Interviewer: The target is a DUF2190 family protein from Veillonella caviae, with this sequence: MQARFVNNGESVTMKADKNIAYGDLVKIGDELVGVAMMNILKGETGTVAIKGAFEVLKAKVALKAGQSVYFKAADGNVTATADDGPKLGITLQEAKADALTVVVKLVG

The starting binder is: SREEREIRRKLEREFEKVVRRLEEARRAGGLTDEQVARQVRRARKHKDRMFREMLAELRARRAQ

Modelled complex:
């Protein structure tokens, strides 16, 4: 068997290695980032979204629509710089440098 | 200064928009009171960080 349908790839269940709050950006392994859909206490499992469009905090940088953004875990936001962390997704709207948030389509 | 006050006013307006969207999500049943409070705290901390970054940039330009 080369492939079997399992689900639409919208979320994963993960075990938290630290307390996670609803709405946190969460690394799943080295390259996948999702959004916590519930509070998840350390040692427990919970749902993390890996598909969808989300309003996320952004660094002070102008972003175009259709631009790749990266999760900087230390700041809890996204940046335009790939060295800052794993790719979160693609912006759906432009955002000025001093905007606090940007809408991102997850491309997990 | 005038520039500092303008920056603060703009960031406060952006923060208020974020809060309004969070409150709308709560009324629509998508968020609890606790989730809204937490997200508001995160957004405020981020706004304050961005304000400090913009002030530092402004002062660096004046030192050149």

Designer: Nothing here is measured; the structures and all effects on binding are computed predictions.

Interviewer: The first round is R42P, in the binder's second helix. Does it gain or lose affinity?

Designer: It loses predicted affinity. R42 forms a salt bridge with the target's D24 and a hydrogen bond to the backbone of its G23. Proline makes neither, only grazes target L57, and tends to distort helices. Binder Q39 and H46 also lose contacts. The starting design remains the template, the best so far.

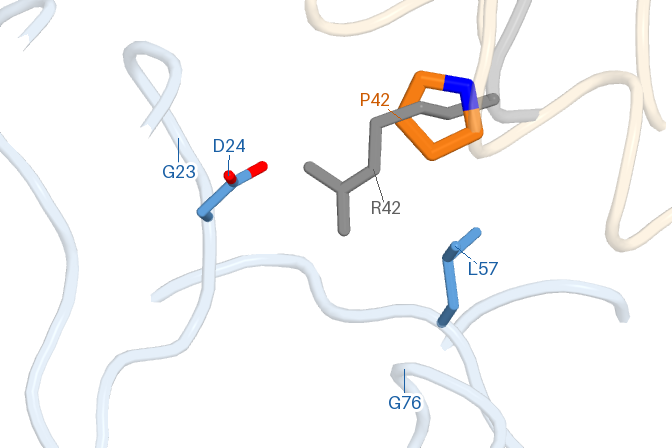
R42P near target G23, D24 and L57, with the old side chain gray, the new one orange and target residues blue. Throughout, dashed lines are the polar contacts of just the one model drawn; a bond that most other predictions lack is treated as absent in the text.

Interviewer: How would you tag E14K/R42D: better, worse or a tie?

Designer: Far worse, by prediction, and no reliable bound arrangement emerges. In the template, E14 on the first helix rests against target L100. Both mutations reverse a charge, and aspartate at 42 would face the target's acidic D24. Repulsion is plausible, but the two effects can't be separated.

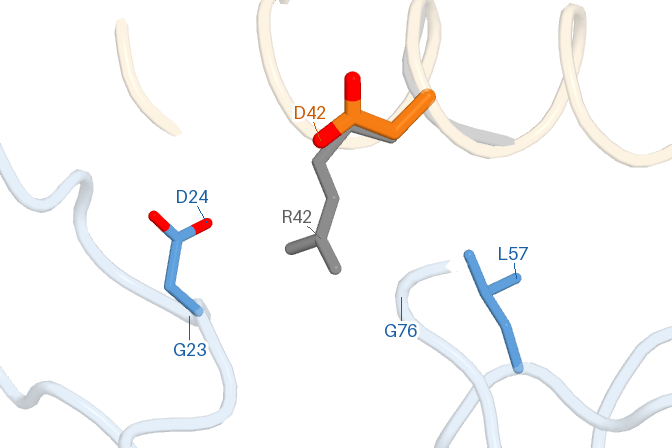
R42D overlaid on the template's pose, near target G23, D24 and L57.

Interviewer: Does M50K improve, impair or maintain binding?

Designer: It likely impairs it severely, leaving the binder's placement uncertain. M50, on the second helix, nestles among target K60, D98 and L100. Lysine has similar reach, but I suspect its charge is costly in that snug spot beside another lysine.

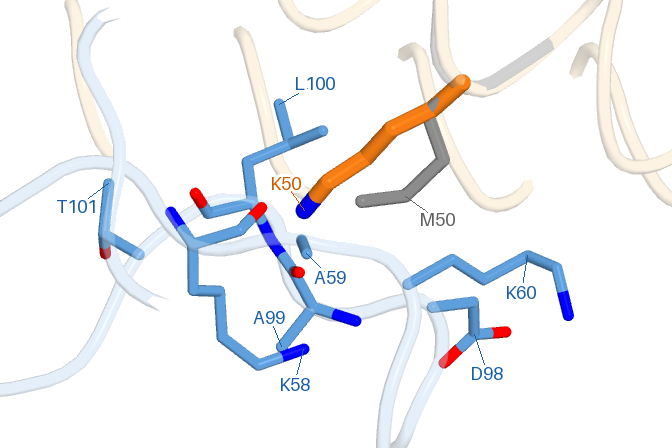
M50K overlaid on the template's pose, near target K60, D98 and L100.

Interviewer: Would L11F/R21K bind less well than the template?

Designer: Yes, much less well in the model, which finds no convincing complex. Both sit on the first helix, where L11 brushes target D98 and L100, and R21 lies against target E55 in a salt bridge. A larger ring could crowd the interface and lysine could pair less effectively, but this round isolates neither.

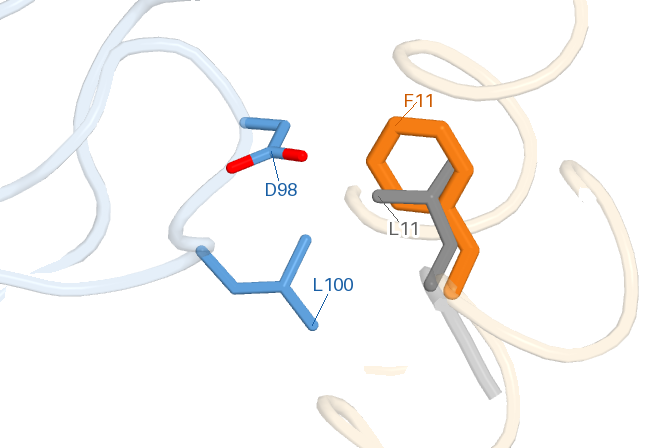
L11F near target D98 and L100.

Interviewer: How does R38Y/E57W bind compared with the template?

Designer: More weakly, according to the prediction. On the second helix, Y38 keeps the arginine's contact with target A21 and adds a hydrogen bond to target D24. Farther along, W57 gives up the salt bridge to target K60 and finds no stable partner. Binder E14 and R21 gain contacts while H46 and M54 lose some, so the cause is unclear.

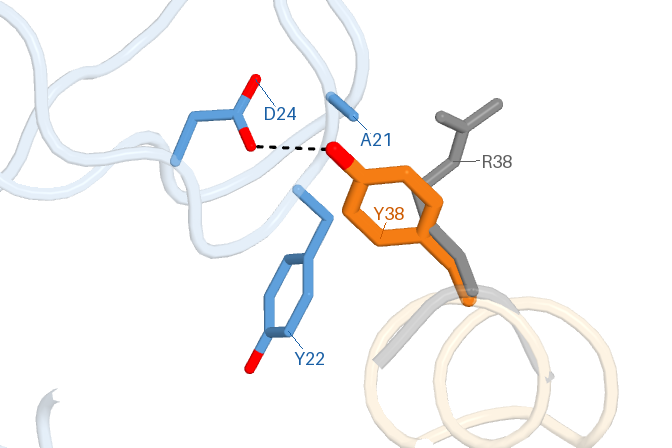
R38Y near target A21, Y22 and D24.

Interviewer: Does R21K alone gain or lose affinity?

Designer: The model has it losing affinity. Lysine still lies against target E55 and forms the salt bridge, though binder H46 slips off target L100. Arginine's broad tip offers more hydrogen-bonding options, which may matter, but the local contacts don't show why.

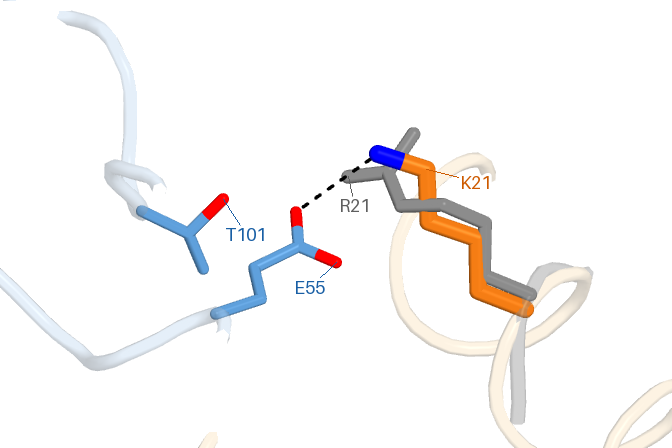
R21K near target E55 and T101.

Interviewer: Is R21N better, worse or a tie?

Designer: Far worse, as computed. The short, neutral asparagine hardly reaches target E55, so both the salt bridge and the packing go. H46 again leaves target L100. The drop is larger than with lysine, suggesting that length and positive charge both help.

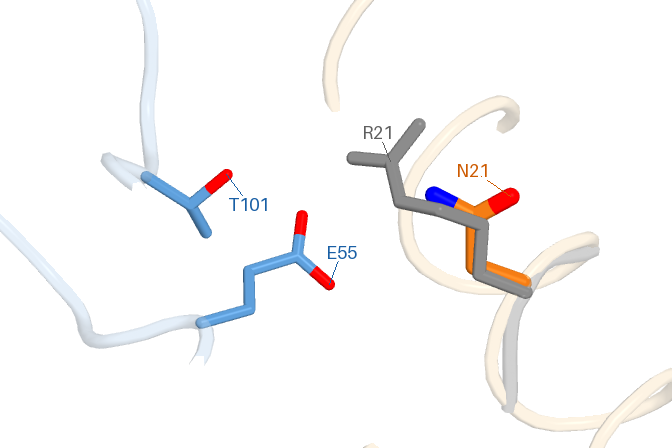
R21N near target E55 and T101.

Interviewer: What's your estimate for A43V?

Designer: It likely improves binding, and it becomes the template. Alanine, midway along the second helix, just brushes target L57. Valine makes light contact with both L57 and the target's L100. The change is small, but two extra methyl groups may fill space beside those hydrophobic leucines.

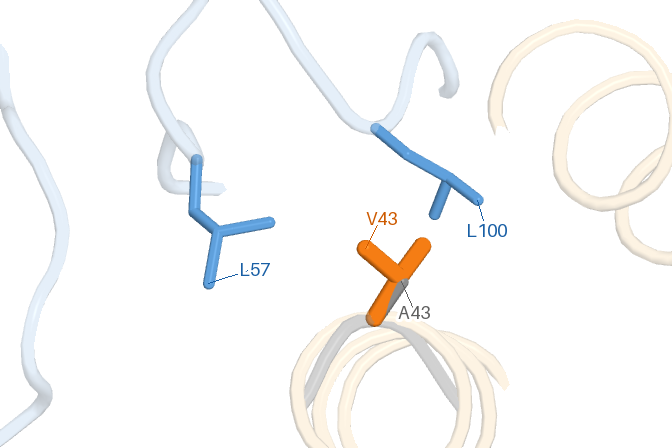
A43V near target L57 and L100.

Interviewer: Would K47Y bind less well than that template?

Designer: Yes, it's predicted to bind far less well. One turn beyond V43, lysine and tyrosine both lean on target L100, and binder E14 even adds a contact with target A99. The contacts don't explain the loss. Perhaps the site needs lysine's flexibility or charge.

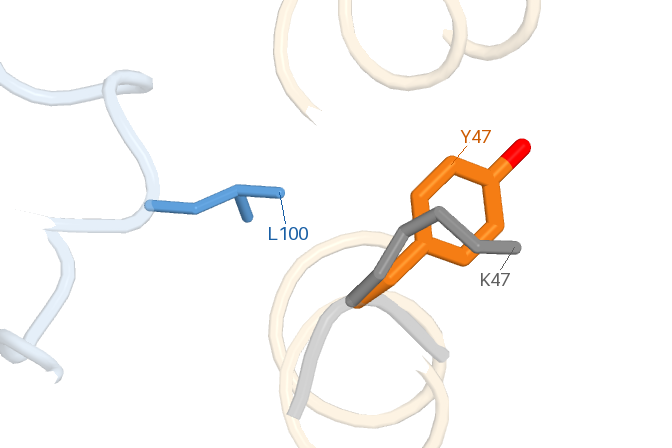
K47Y near target L100.

Interviewer: How does F15L/R21H compare?

Designer: It's expected to bind more weakly. Position 15, on the first helix, only skims target L100 with either side chain. H21 still sits against target E55, but a hydrogen bond replaces the salt bridge. That fits a preference for arginine, though F15L may contribute.

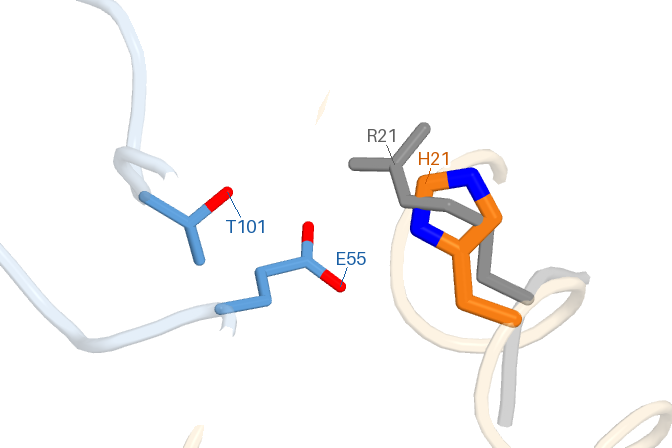
R21H near target E55 and T101.

Interviewer: Does V43T gain or lose affinity?

Designer: Neither; predicted affinity is about the same, and valine stays. Threonine has nearly the same branched shape and the same light contact with target L57 and L100. I infer that size matters more here than being entirely nonpolar.

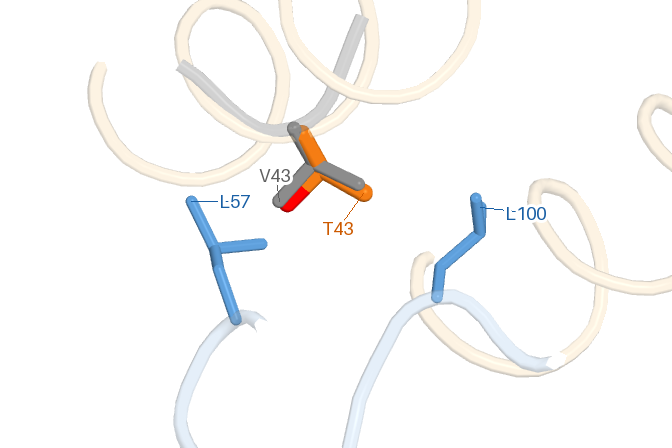
V43T near target L57 and L100.

Interviewer: Now R21K on the template carrying V43: better, worse or a tie?

Designer: Worse again in the prediction. Lysine keeps the salt bridge with target E55, but this time loses the packing against it. With the same result in two backgrounds, positive charge alone seems insufficient.

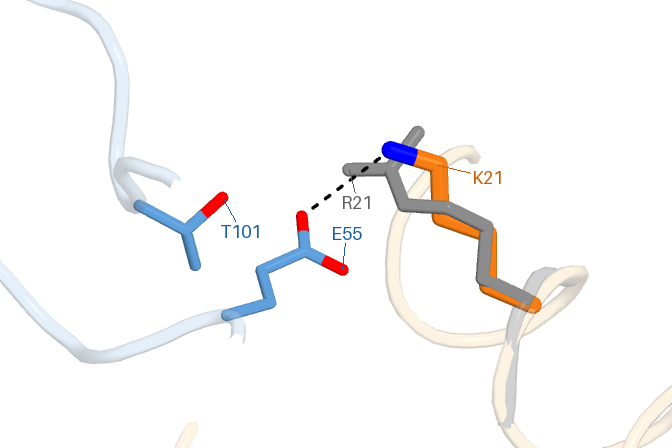
R21K near target E55 and T101.

Interviewer: Does V43F/E57L improve, impair or maintain binding?

Designer: It likely impairs it greatly, with no dependable placement on the target. Phenylalanine may be too bulky for valine's spot beside target L57 and L100. Meanwhile, leucine at binder position 57 cannot make the glutamate's salt bridge with target K60. Either change could be responsible.

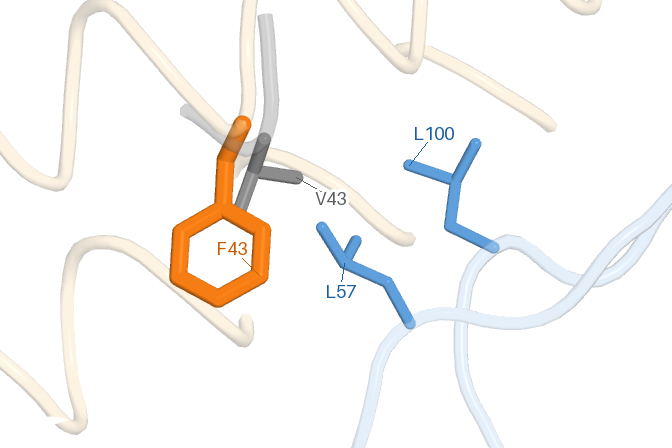
V43F near target L57 and L100.

Interviewer: Would R42H/E57M bind less well?

Designer: Yes, less well in the model. The shorter, mostly neutral H42 only grazes target D24 and L57, and M57 has no lasting contact, so the salt bridges to target D24 and K60 both disappear. Binder E14 picks up target A99, while M54 leaves target D98. The lost charge pairs are a plausible cause, though I can't divide the blame.

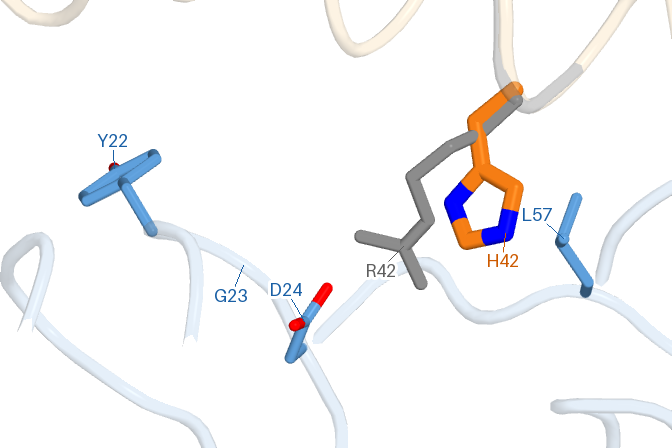
R42H near target G23, D24 and L57.

Interviewer: Describe how Q39L/R49K binds.

Designer: It's predicted to bind more tightly, so both mutations enter the template. Both lie on the second helix. Q39 hydrogen-bonds to the backbone of target Y22, which L39 only brushes. R49 packs against target D75, with a salt bridge and a backbone hydrogen bond, whereas K49 scarcely touches it. Binder E14 gains target A99, and H46 loses target N77. These contacts don't account for the gain. Leucine may suit the nearby aromatic ring, but neither mutation is tested alone.

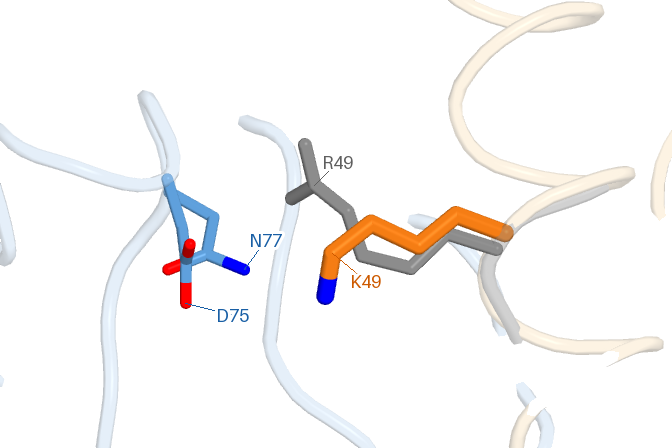
R49K near target D75 and N77.

Interviewer: Does R42K/M50I gain or lose affinity?

Designer: Neither; computed affinity is roughly level, so the template stands. K42 keeps the salt bridge with target D24 but loses the hydrogen bond to target G23. I50 sits loosely by target K58, K60 and L100, where methionine packs closely. Binder R21, H46 and K49 gain contacts, which may compensate. Keeping 42 positive and 50 nonpolar appears tolerable.

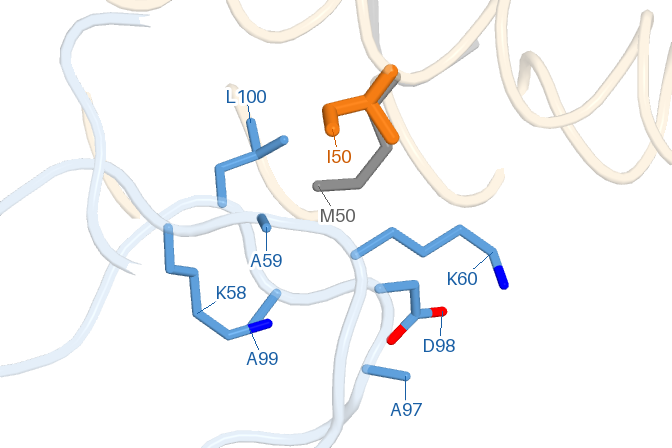
M50I near target K58, K60, D98 and L100.

Interviewer: What tag goes on L31M/E57R?

Designer: A predicted tie, and neither mutation is kept. In the loop between the binder's helices, methionine rests on target Y22 as leucine does. R57 loses the salt bridge to target K60 and makes no consistent contact. That bridge therefore looks dispensable, unless M31 offsets its loss, so I wouldn't pin the earlier declines on position 57 alone.

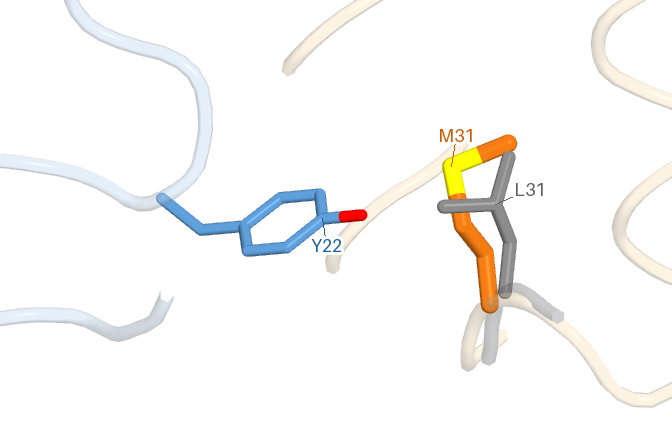
L31M near target Y22.

Interviewer: Does R38H/H46N improve, impair or maintain binding?

Designer: It likely improves it, and both mutations are carried forward. H38 lies against target A21, as arginine does. At the middle of the second helix, N46 keeps the histidine's packing on target L57 and its hydrogen bond to the target's K58 backbone. It trades packing on target L100 for a hydrogen bond to that residue's backbone, and adds another to target N77. Binder R21, V43 and K49 gain contacts, while R42 loses its bond to target G23. Asparagine's compact amide both donates and accepts hydrogen bonds, making it an appealing explanation, but H38 may share the credit.

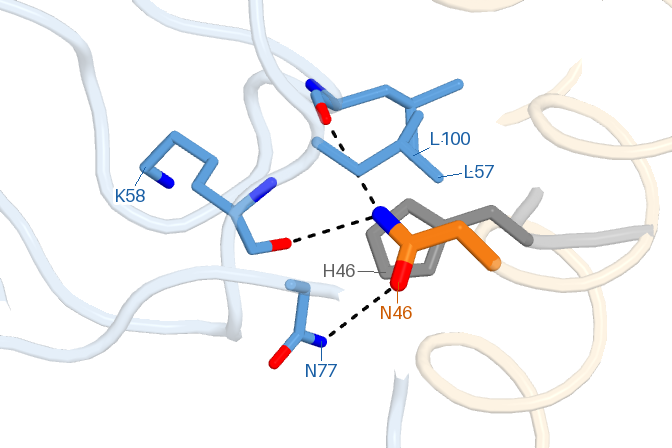
H46N near target L57, K58, N77 and L100.

Interviewer: Which design comes out best overall?

Designer: The one carrying R38H/Q39L/A43V/H46N/R49K. It's predicted to bind far better than the start, with a confidently modelled interface. Its sequence is: SREEREIRRKLEREFEKVVRRLEEARRAGGLTDEQVAHLVRRVRKNKDKMFREMLAELRARRAQ

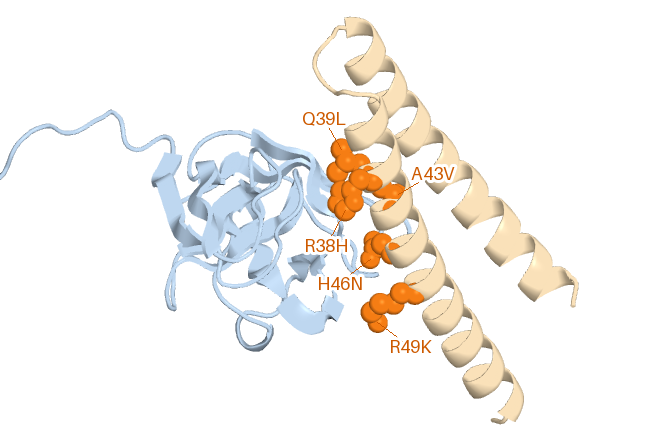
The final complex, with the target pale blue, the binder pale orange and side chains that differ from the start as orange spheres.

Interviewer: What does this target want from a binder?

Designer: The predictions favor arginine at binder position 21, pairing with target E55 and hydrogen-bonding to T101, and a long, positive side chain at 42 for target D24. They favor a small branched residue at 43 beside target L57, lysine over tyrosine at 47, and a nonpolar residue such as methionine at 50, against target K60, D98 and L100.

Asparagine at 46 bonds to the target's N77 and the backbone of its K58 and L100, although its support comes from a paired change. The same caution applies to H38, L39 and K49, which in the final model meet target A21, Y22 and D75 respectively. Binder L31 and Q35 also cover Y22, while K10 pairs with target D98, and E14 and V18 rest on target L100 and T101. The bridge from binder E57 to target K60 seems less essential.

On these predictions, avoid replacing R21, even with lysine, and avoid proline at 42, tyrosine at 47 and lysine at 50. Aspartate or histidine at 42 and phenylalanine at 11 or 43 also look risky, though each appears only alongside another mutation.